The target is the HipA N-terminal subdomain 1 domain-containing protein.

Target sequence: MLRLKCIGGPLYGQEYSHPYNEFTFLDQHTGKKFVYRKHTLDFKPPQDFFVAESIPRNFAYQLALQVLHSQYLSKN

Starting nanobody, numbered sequentially along the chain: QVQLQESGGGLVQPGGSLRLSCAASGSISSLNLMGWYRQPPGKQREWVATILNNGEKMYADSVKGRFAISRDNAKNTVYLQMNDLKPEDTAVYYCNAAKGRSLSWGQGTQVTVSS

Co-folded model of the target and the binder:
């Protein structure tokens, strides 16, 4: 069971548990489907995320950085 | 280096509107993305909205349909239009910008929604 933070889409910033490297989420407010895929981003150490398919690859790192840093600032 | 300054916060009644501004000290056209976060009293800082430099916009579920993010490159400013405000929107609102592996944050502006 993978338990990873989601990047982009309706689950952005939330942790999601799923047994596989890919899942589809139905946003019940809009009826739209969002595909999430596991990606390893090159933090130190590397970290895995479920990244929305709609997110251009070059934005995934910055979106993940924002989530991680905002959570860090909340604890301090 | 980009410095960010938020403004436009204040006290407003439920159902009211506010527009927050985030002025940058340098060009925002070179940034990968800008966004808004908020920290409610006693809670963790949470994501609100993001605008990518390709124009794509994203919103947290709790604000969809009520909040709108926008940018004005000529003024180096990002806005958050907040409509139909609710008491749970009470928080310090922070502007954020990212380029590469760098982040910048503003100092925050207080929004209080109370009856």

Every structure here is a computed model, and every verdict on a swap comes from the model's own view of the interface, with no laboratory measurement behind it.

The first variant carried a single swap in CDR3, L103→R. In the starting design, the binder's L103 lay against L65, Q66 and H69 of the target, a patch that mixes a greasy side chain with two polar ones.

The modelled interaction got weaker, so L103 stayed. R103 could not be placed reliably, which leaves no new contacts to describe. A likely reason is charge: arginine brings a positive charge to a spot where leucine had offered L65 a nonpolar partner.

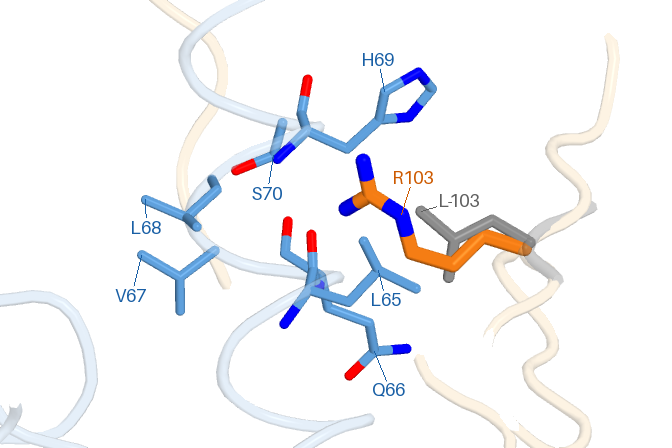
L103→R, with the variant laid onto the earlier design's pose: old side chain gray, new one orange, and target residues L65, Q66, V67, L68, H69 and S70 blue. Only one of the repeated predictions is pictured each time, with dashes for its possible hydrogen bonds; the text goes by what most predictions agree on, which may be fewer bonds.

The next variant made two swaps, N32→Q in CDR1 and R101→K in CDR3. N32 rested against the target's F59 and Q62. R101 was busier: it formed a salt bridge with D42, a hydrogen bond to D42's backbone and another to Y61, and it also lay against Y61.

The pair was predicted to boost binding, and both swaps were carried forward. Q32 kept its contacts with F59 and Q62 and added a hydrogen bond to Q62. K101 kept only its contact with Y61, so the links to D42 were gone. Glutamine's longer side chain may help it reach a polar partner, but the two swaps came together and neither can claim the gain. What can be said is that losing the D42 salt bridge did not prevent it.

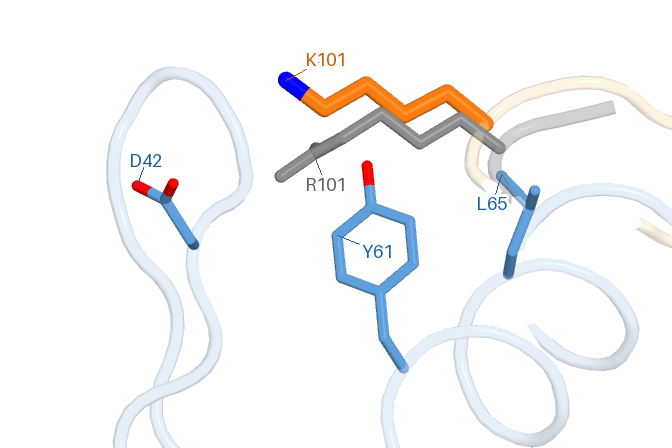
R101→K, drawn with target residues D42, Y61 and L65.

Two neighbors in CDR3 changed next: G100→A and K101→A. The backbone of G100 made a hydrogen bond to the target's Q62, while K101, newly installed in the incumbent, lay against Y61.

By the model, this variant was far less likely to bind, and the incumbent stood. Neither alanine could be placed with any certainty. Alanine is much shorter than lysine, so the contact with Y61 was probably hard to keep, though the added methyl group at position 100 may have hurt as well. The pair does not separate the two.

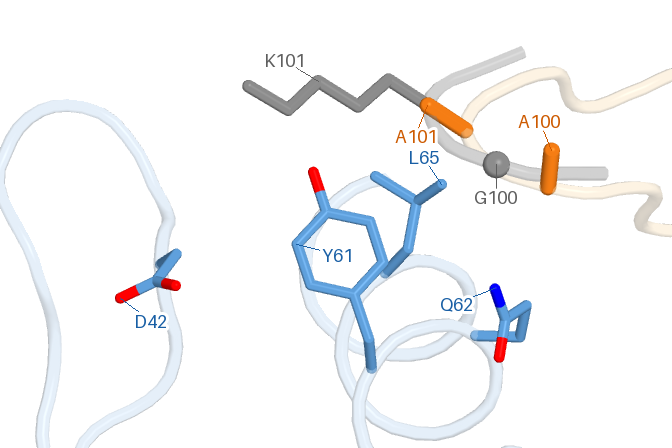
G100→A and K101→A, drawn with target residues D42, Y61, Q62 and L65.

The following variant placed an arginine in each of two loops, Q32→R in CDR1 and S102→R in CDR3. Q32 touched F59 and Q62 and held its hydrogen bond to Q62. S102 had only a slight contact with L65.

The result was a predicted loss, and neither swap was kept. The model offered no trustworthy position for either arginine. The old contacts at these two sites included no acidic target residue, so two new positive charges probably had nothing obvious to pair with.

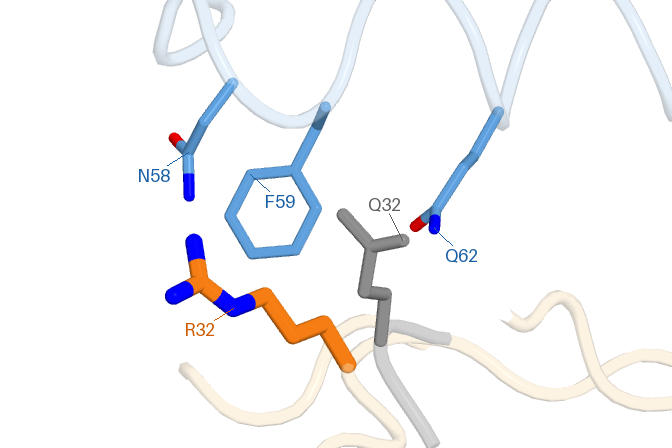
Q32→R, drawn with target residues N58, F59 and Q62.

A98→G came alone. A98, in CDR3, rested its small side chain against the target's Q62.

The modelled interaction got stronger, and G98 joined the incumbent. Glycine itself made only slight contact with Q62 and Q66, so the change showed up elsewhere. L33 now also lay against F59, K64 formed a salt bridge with D27, and the backbone of S102 made a hydrogen bond to Q62. In exchange, Q32 lost its hydrogen bond to Q62. A plausible reading is that less bulk at position 98 let the surrounding contacts settle better.

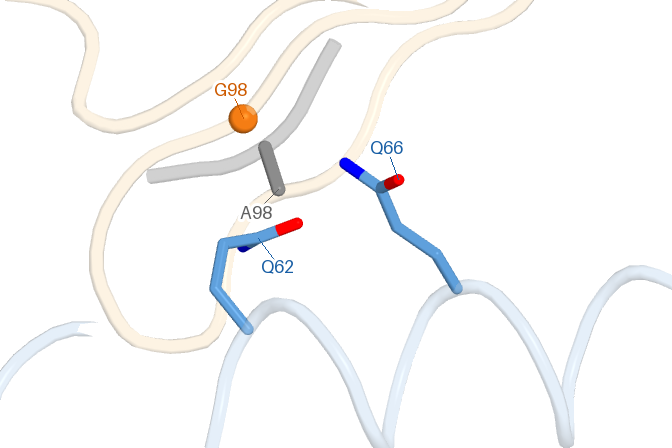
A98→G, drawn with target residues Q62 and Q66.

Then came Q32→H in CDR1 together with N96→Q in CDR3. In this incumbent, Q32's side chain made a hydrogen bond to the backbone of N58 and lay against F59. N96 made a hydrogen bond to Q66 and rested against it.

The pair was predicted to diminish binding severely, so Q32 and N96 remained. Neither new side chain had a dependable position. Both replacements are polar, and glutamine even keeps asparagine's amide group, so polarity alone was evidently not enough. The contacts do not say which swap did the damage.

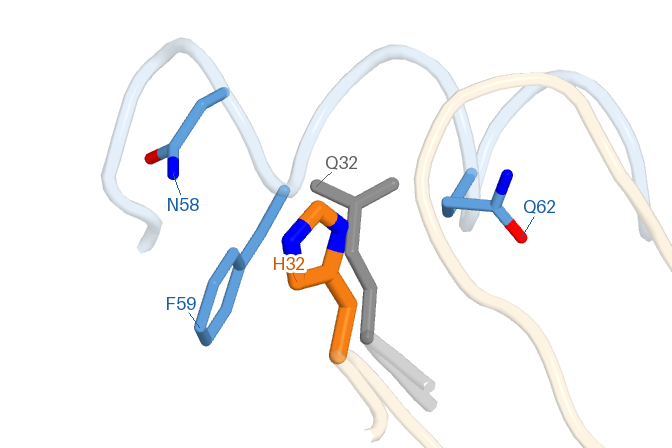
Q32→H, drawn with target residues N58, F59 and Q62.

The next variant paired N96→G with L103→D, both in CDR3. N96 still had its hydrogen bond and contact with Q66, and L103 still lay against L65, Q66 and H69.

This was a large predicted loss, and the incumbent was unchanged. Neither new residue could be located reliably. Aspartate puts a negative charge where a nonpolar side chain had faced L65, which is a likely part of the trouble. Glycine, having no side chain to offer Q66, may have added to it.

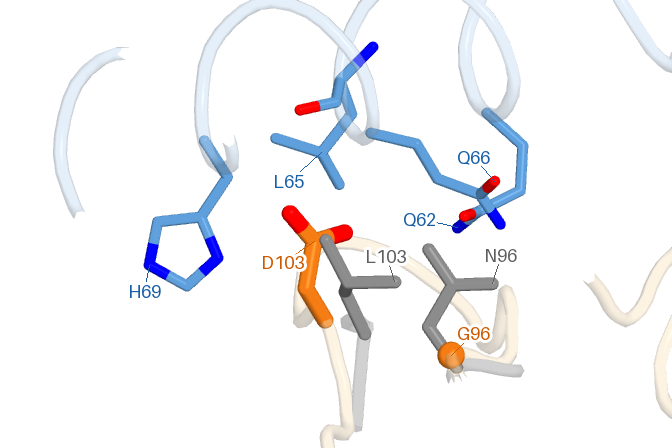
N96→G and L103→D, with the variant laid onto the earlier design's pose and target residues L65, Q62, Q66 and H69 drawn.

L33→V was a lone swap in CDR1. L33 touched four target residues: F59, Q62, L63 and Q66.

The variant was more likely to bind, by the model, and V33 was carried forward. Valine kept its contacts with Q62, L63 and Q66, gave up F59, and gained a hydrogen bond from its backbone to Q66. Elsewhere, M58 now lay against G8. Valine is smaller than leucine but still nonpolar, which may suit the space beside L63.

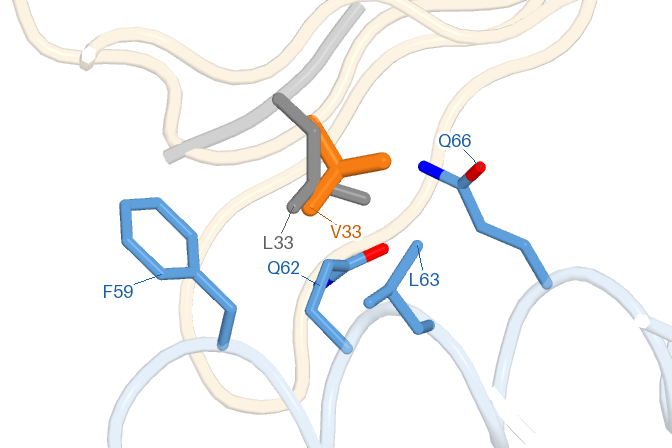
L33→V, drawn with target residues F59, Q62, L63 and Q66.

Attention moved to CDR2, with T50→A and L52→M. T50 made only slight contact with Y12 and L63. L52 lay against F59 and L63.

The modelled interaction weakened, and both original residues stayed. A50 had no lasting contact with the target. M52 held on to F59 but not L63, although M58 picked up a contact with L63 of its own. Losing L52's nonpolar contact with L63 is a reasonable suspect, with the caveat that T50 changed too.

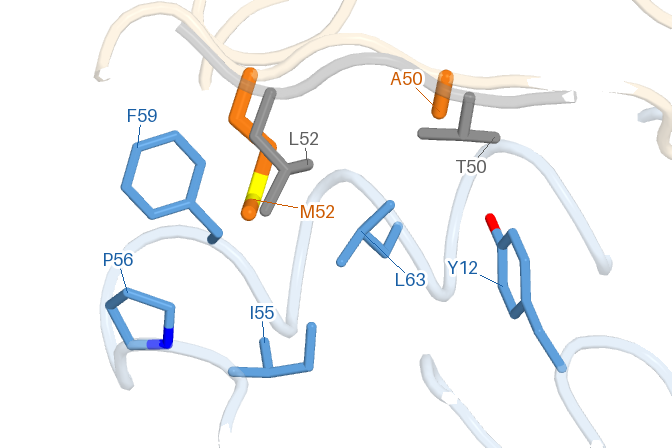
T50→A and L52→M, drawn with target residues Y12, I55, P56, F59 and L63.

The next variant returned to CDR3 with N96→F and L103→K. N96 now rested against Q66 without the earlier hydrogen bond, and L103 kept its place against L65, Q66 and H69.

Binding was predicted to suffer badly, so neither swap was adopted. Both new side chains lacked a reliable position. Lysine at 103 again set a charge against L65, a probable cost. Phenylalanine at 96 is much bulkier than asparagine and could have contributed, but the pair cannot tell us how much.

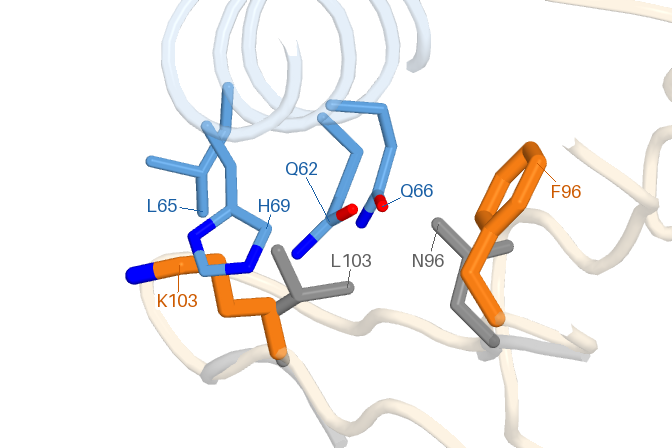
N96→F and L103→K, drawn with target residues Q62, L65, Q66 and H69.

N53→F changed one residue in CDR2. N53 lay against the target's F59.

The variant came out less likely to bind, by the model, and N53 was retained. Yet F53 also lay against F59, and M58 gained a contact with Y12. On paper, an aromatic residue facing another aromatic looks attractive. The listed contacts do not explain the loss, and that is a useful warning: keeping a contact, or adding one, does not guarantee a better prediction.

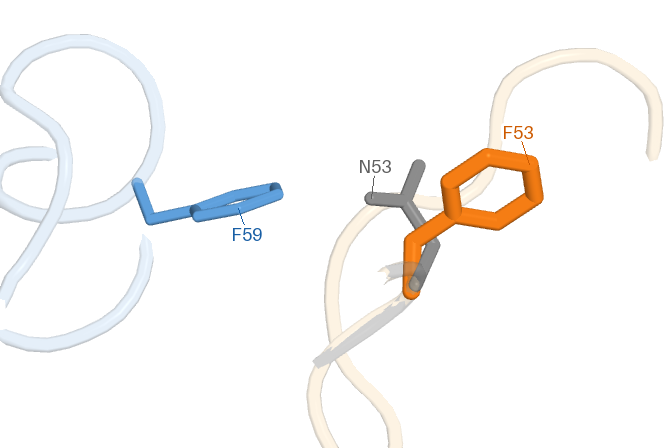
N53→F, drawn with target residue F59.

Another pair joined CDR1 to CDR3: Q32→F and N96→S. Q32 made its hydrogen bond to N58's backbone and lay against F59, while N96 rested against Q66.

The predicted loss was large, and the incumbent carried on as before. Neither replacement settled into a position the model could vouch for. Phenylalanine's side chain is nonpolar and cannot replace glutamine's hydrogen bond, which may be one cause. Serine is also smaller than asparagine, so the blame cannot be assigned.

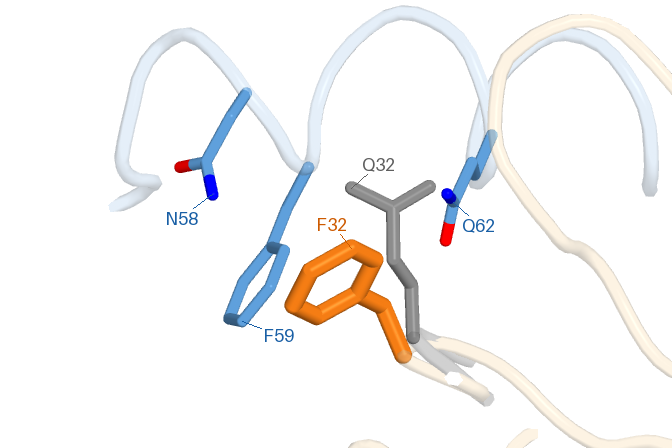
Q32→F, drawn with target residues N58, F59 and Q62.

The next variant combined L52→F in CDR2 with G98→E in CDR3. L52 lay against F59 and L63. G98 made slight contact with Q62 and Q66.

The modelled interaction became much weaker, and both swaps were dropped. No reliable contacts could be read for either new residue. Glutamate adds both bulk and charge at a site that had held only glycine, a likely source of trouble, but the larger ring at position 52 was not tested separately.

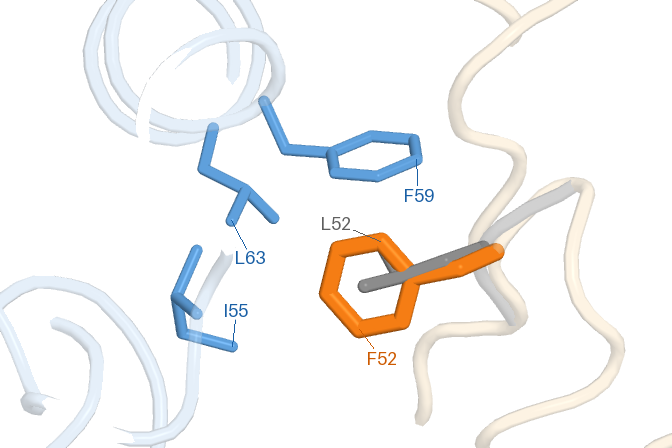
L52→F, with the variant laid onto the earlier design's pose and target residues I55, F59 and L63 drawn.

M58→D in CDR2 was then tried with L103→F in CDR3. M58 lay against the target's G8, and L103 against L65, Q66 and H69.

By the model, the variant was far less likely to bind, so M58 and L103 stayed. Here the whole pose shifted. Neither D58 nor F103 kept a steady contact with the target, and R45 in the framework lost its contact with L73. Phenylalanine is nonpolar, like leucine, but larger, so size may matter at position 103 as well as charge. The aspartate that came with it keeps this uncertain.

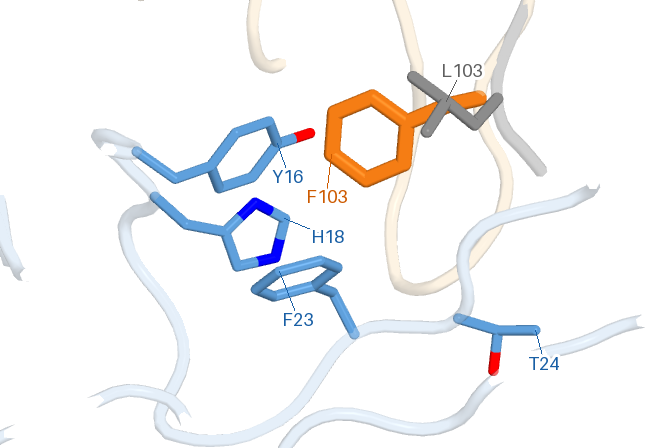
L103→F, with the old binder laid onto the new pose and target residues Y16, H18, F23 and T24 drawn.

The following pair was L52→V in CDR2 and S102→D in CDR3. L52 touched F59 and L63, and the backbone of S102 made a hydrogen bond to Q62.

This was a predicted loss, and the incumbent held. V52 kept F59 but lost L63. D102 preserved the backbone hydrogen bond to Q62. Nearby, E56 gained a hydrogen bond to S54, while N54 lost its contact with F59. Valine's shorter side chain probably explains the missing L63 contact, though aspartate's new charge could also have counted against the pair.

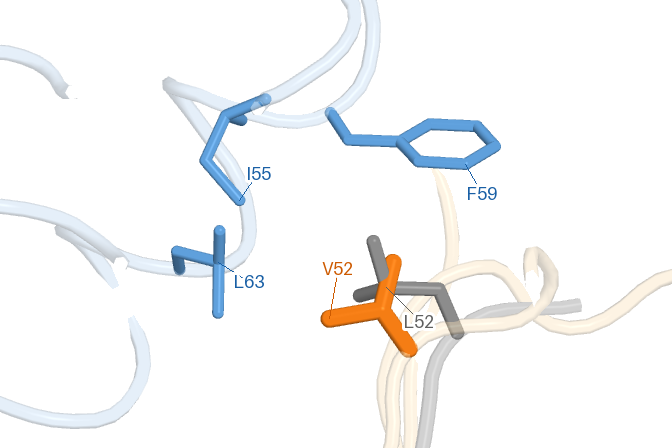
L52→V, drawn with target residues I55, F59 and L63.

Next, N96→T and S102→N changed two positions in CDR3. N96 rested against Q66, and S102 offered its backbone hydrogen bond to Q62.

The pair was predicted to improve binding, and both swaps were carried forward. T96 still lay against Q66, and N102 still made the backbone hydrogen bond to Q62. The new contacts appeared elsewhere: Y37 in the framework touched V67 and made a hydrogen bond to its backbone, and M58 reached I55. The direct contacts of the swapped residues did not change in kind, so they do not explain the gain, nor do they show which swap mattered more.

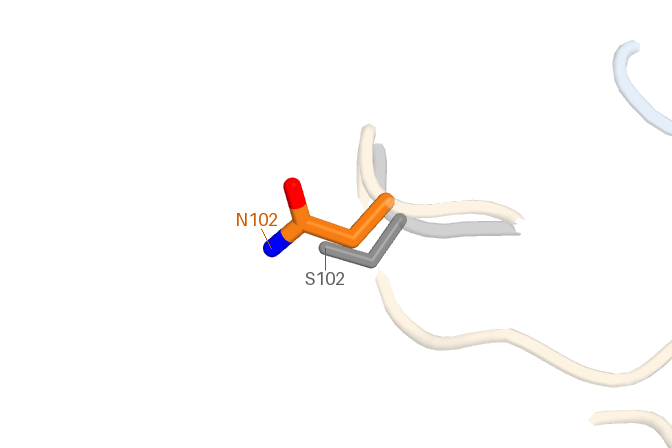
S102→N, with no target residue close enough to be drawn.

G100→W tested a single position in CDR3. The backbone of G100 made a hydrogen bond to Q62.

The predicted loss was large, and G100 was kept. W100 had no position the model could support. With only one swap, the effect belongs to this position: a very large side chain where there had been none probably crowded the interface.

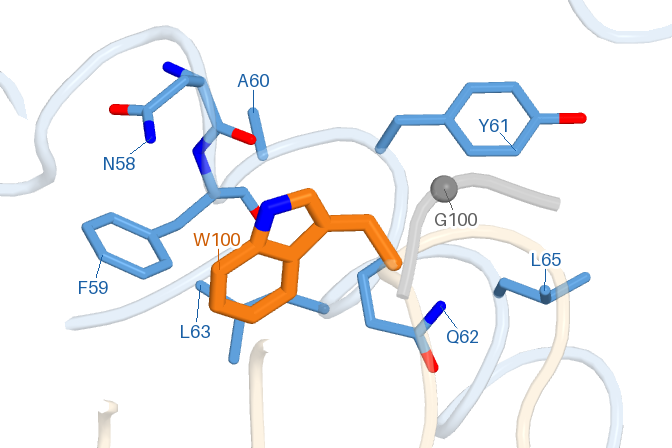
G100→W, with the variant laid onto the earlier design's pose and target residues N58, F59, A60, Y61, Q62, L63 and L65 drawn.

The next variant joined L52→I in CDR2 to G98→H in CDR3. L52 lay against F59 and L63, and G98 lightly touched Q62 and Q66.

Binding was predicted to drop sharply, and neither swap entered the incumbent. Neither new side chain could be placed dependably. Isoleucine is as nonpolar as leucine and the same size, so the bulk of histidine at the glycine site is the easier suspect, but the pair leaves that unproven.

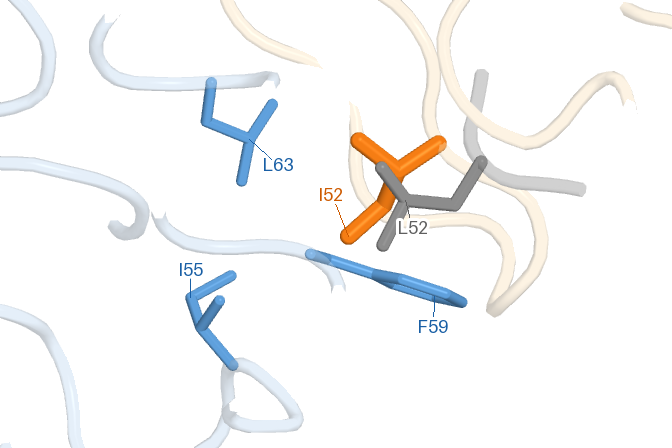
L52→I, drawn with target residues I55, F59 and L63.

The best design overall was therefore the incumbent that had taken on N96→T and S102→N, on top of N32→Q, L33→V, A98→G and R101→K. It was predicted to be far better than the starting nanobody.

Best design: QVQLQESGGGLVQPGGSLRLSCAASGSISSLQVMGWYRQPPGKQREWVATILNNGEKMYADSVKGRFAISRDNAKNTVYLQMNDLKPEDTAVYYCTAGKGKNLSWGQGTQVTVSS

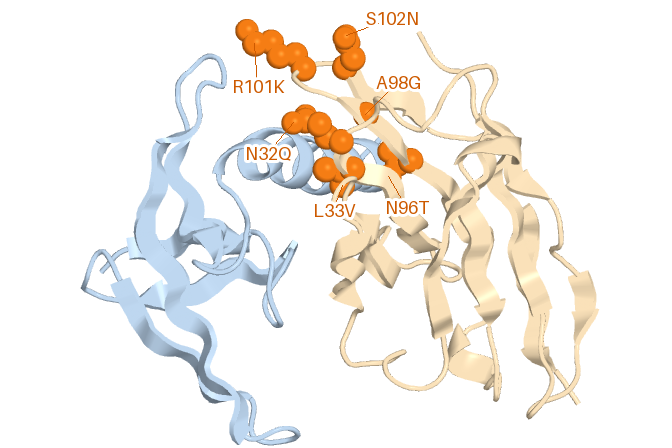
The whole final complex, with the target pale blue, the binder pale orange, and the side chains that differ from the start shown as orange spheres.

What does this target want from a binder? The predictions favor a nonpolar core set against its helices. At 103, leucine is the choice to keep: arginine alone weakened the model, and aspartate, lysine and phenylalanine all sat in variants that fared far worse. At 52, leucine touches both F59 and L63, and methionine, phenylalanine, valine and isoleucine all appeared in losing pairs. At 33, valine was favored over leucine in a clean, single test. M58 adds nonpolar contacts with G8, I55 and L63, and aspartate there belonged to a badly losing pair.

Around that core, the predictions favor compact or polar residues. Positions 98 and 100 want glycine. Removing the methyl at 98 helped on its own, and tryptophan at 100 hurt on its own, while the other side chains tried at these sites all came in losing pairs. At 32, glutamine suits the site beside F59 and N58, whereas arginine, histidine and phenylalanine came in losing pairs. At 96, threonine was in a winning pair, and glutamine, glycine, phenylalanine and serine were in badly losing ones. N53 is better left as asparagine than made phenylalanine. At 101, a long side chain that can lie against Y61 looks useful, and the salt bridge to D42 looks dispensable. At 102, asparagine was in a winning pair, while arginine and aspartate were in losing ones.

The framework contributes too. Y37 meets Y12, Q66, V67 and S70; R45 and W105 cover S70 and L73, with W105 also bonding to H69; and K64 pairs with D27. None of these was varied, so their value rests on contacts alone. D61 sits close to D27 with the same charge, a possible weak point that was not tested.

In short, the predictions favor keeping charge away from L65, bulk away from the two glycines, and L52 in touch with both F59 and L63. Where swaps came in pairs, treat the lesson as a lead and test each swap alone.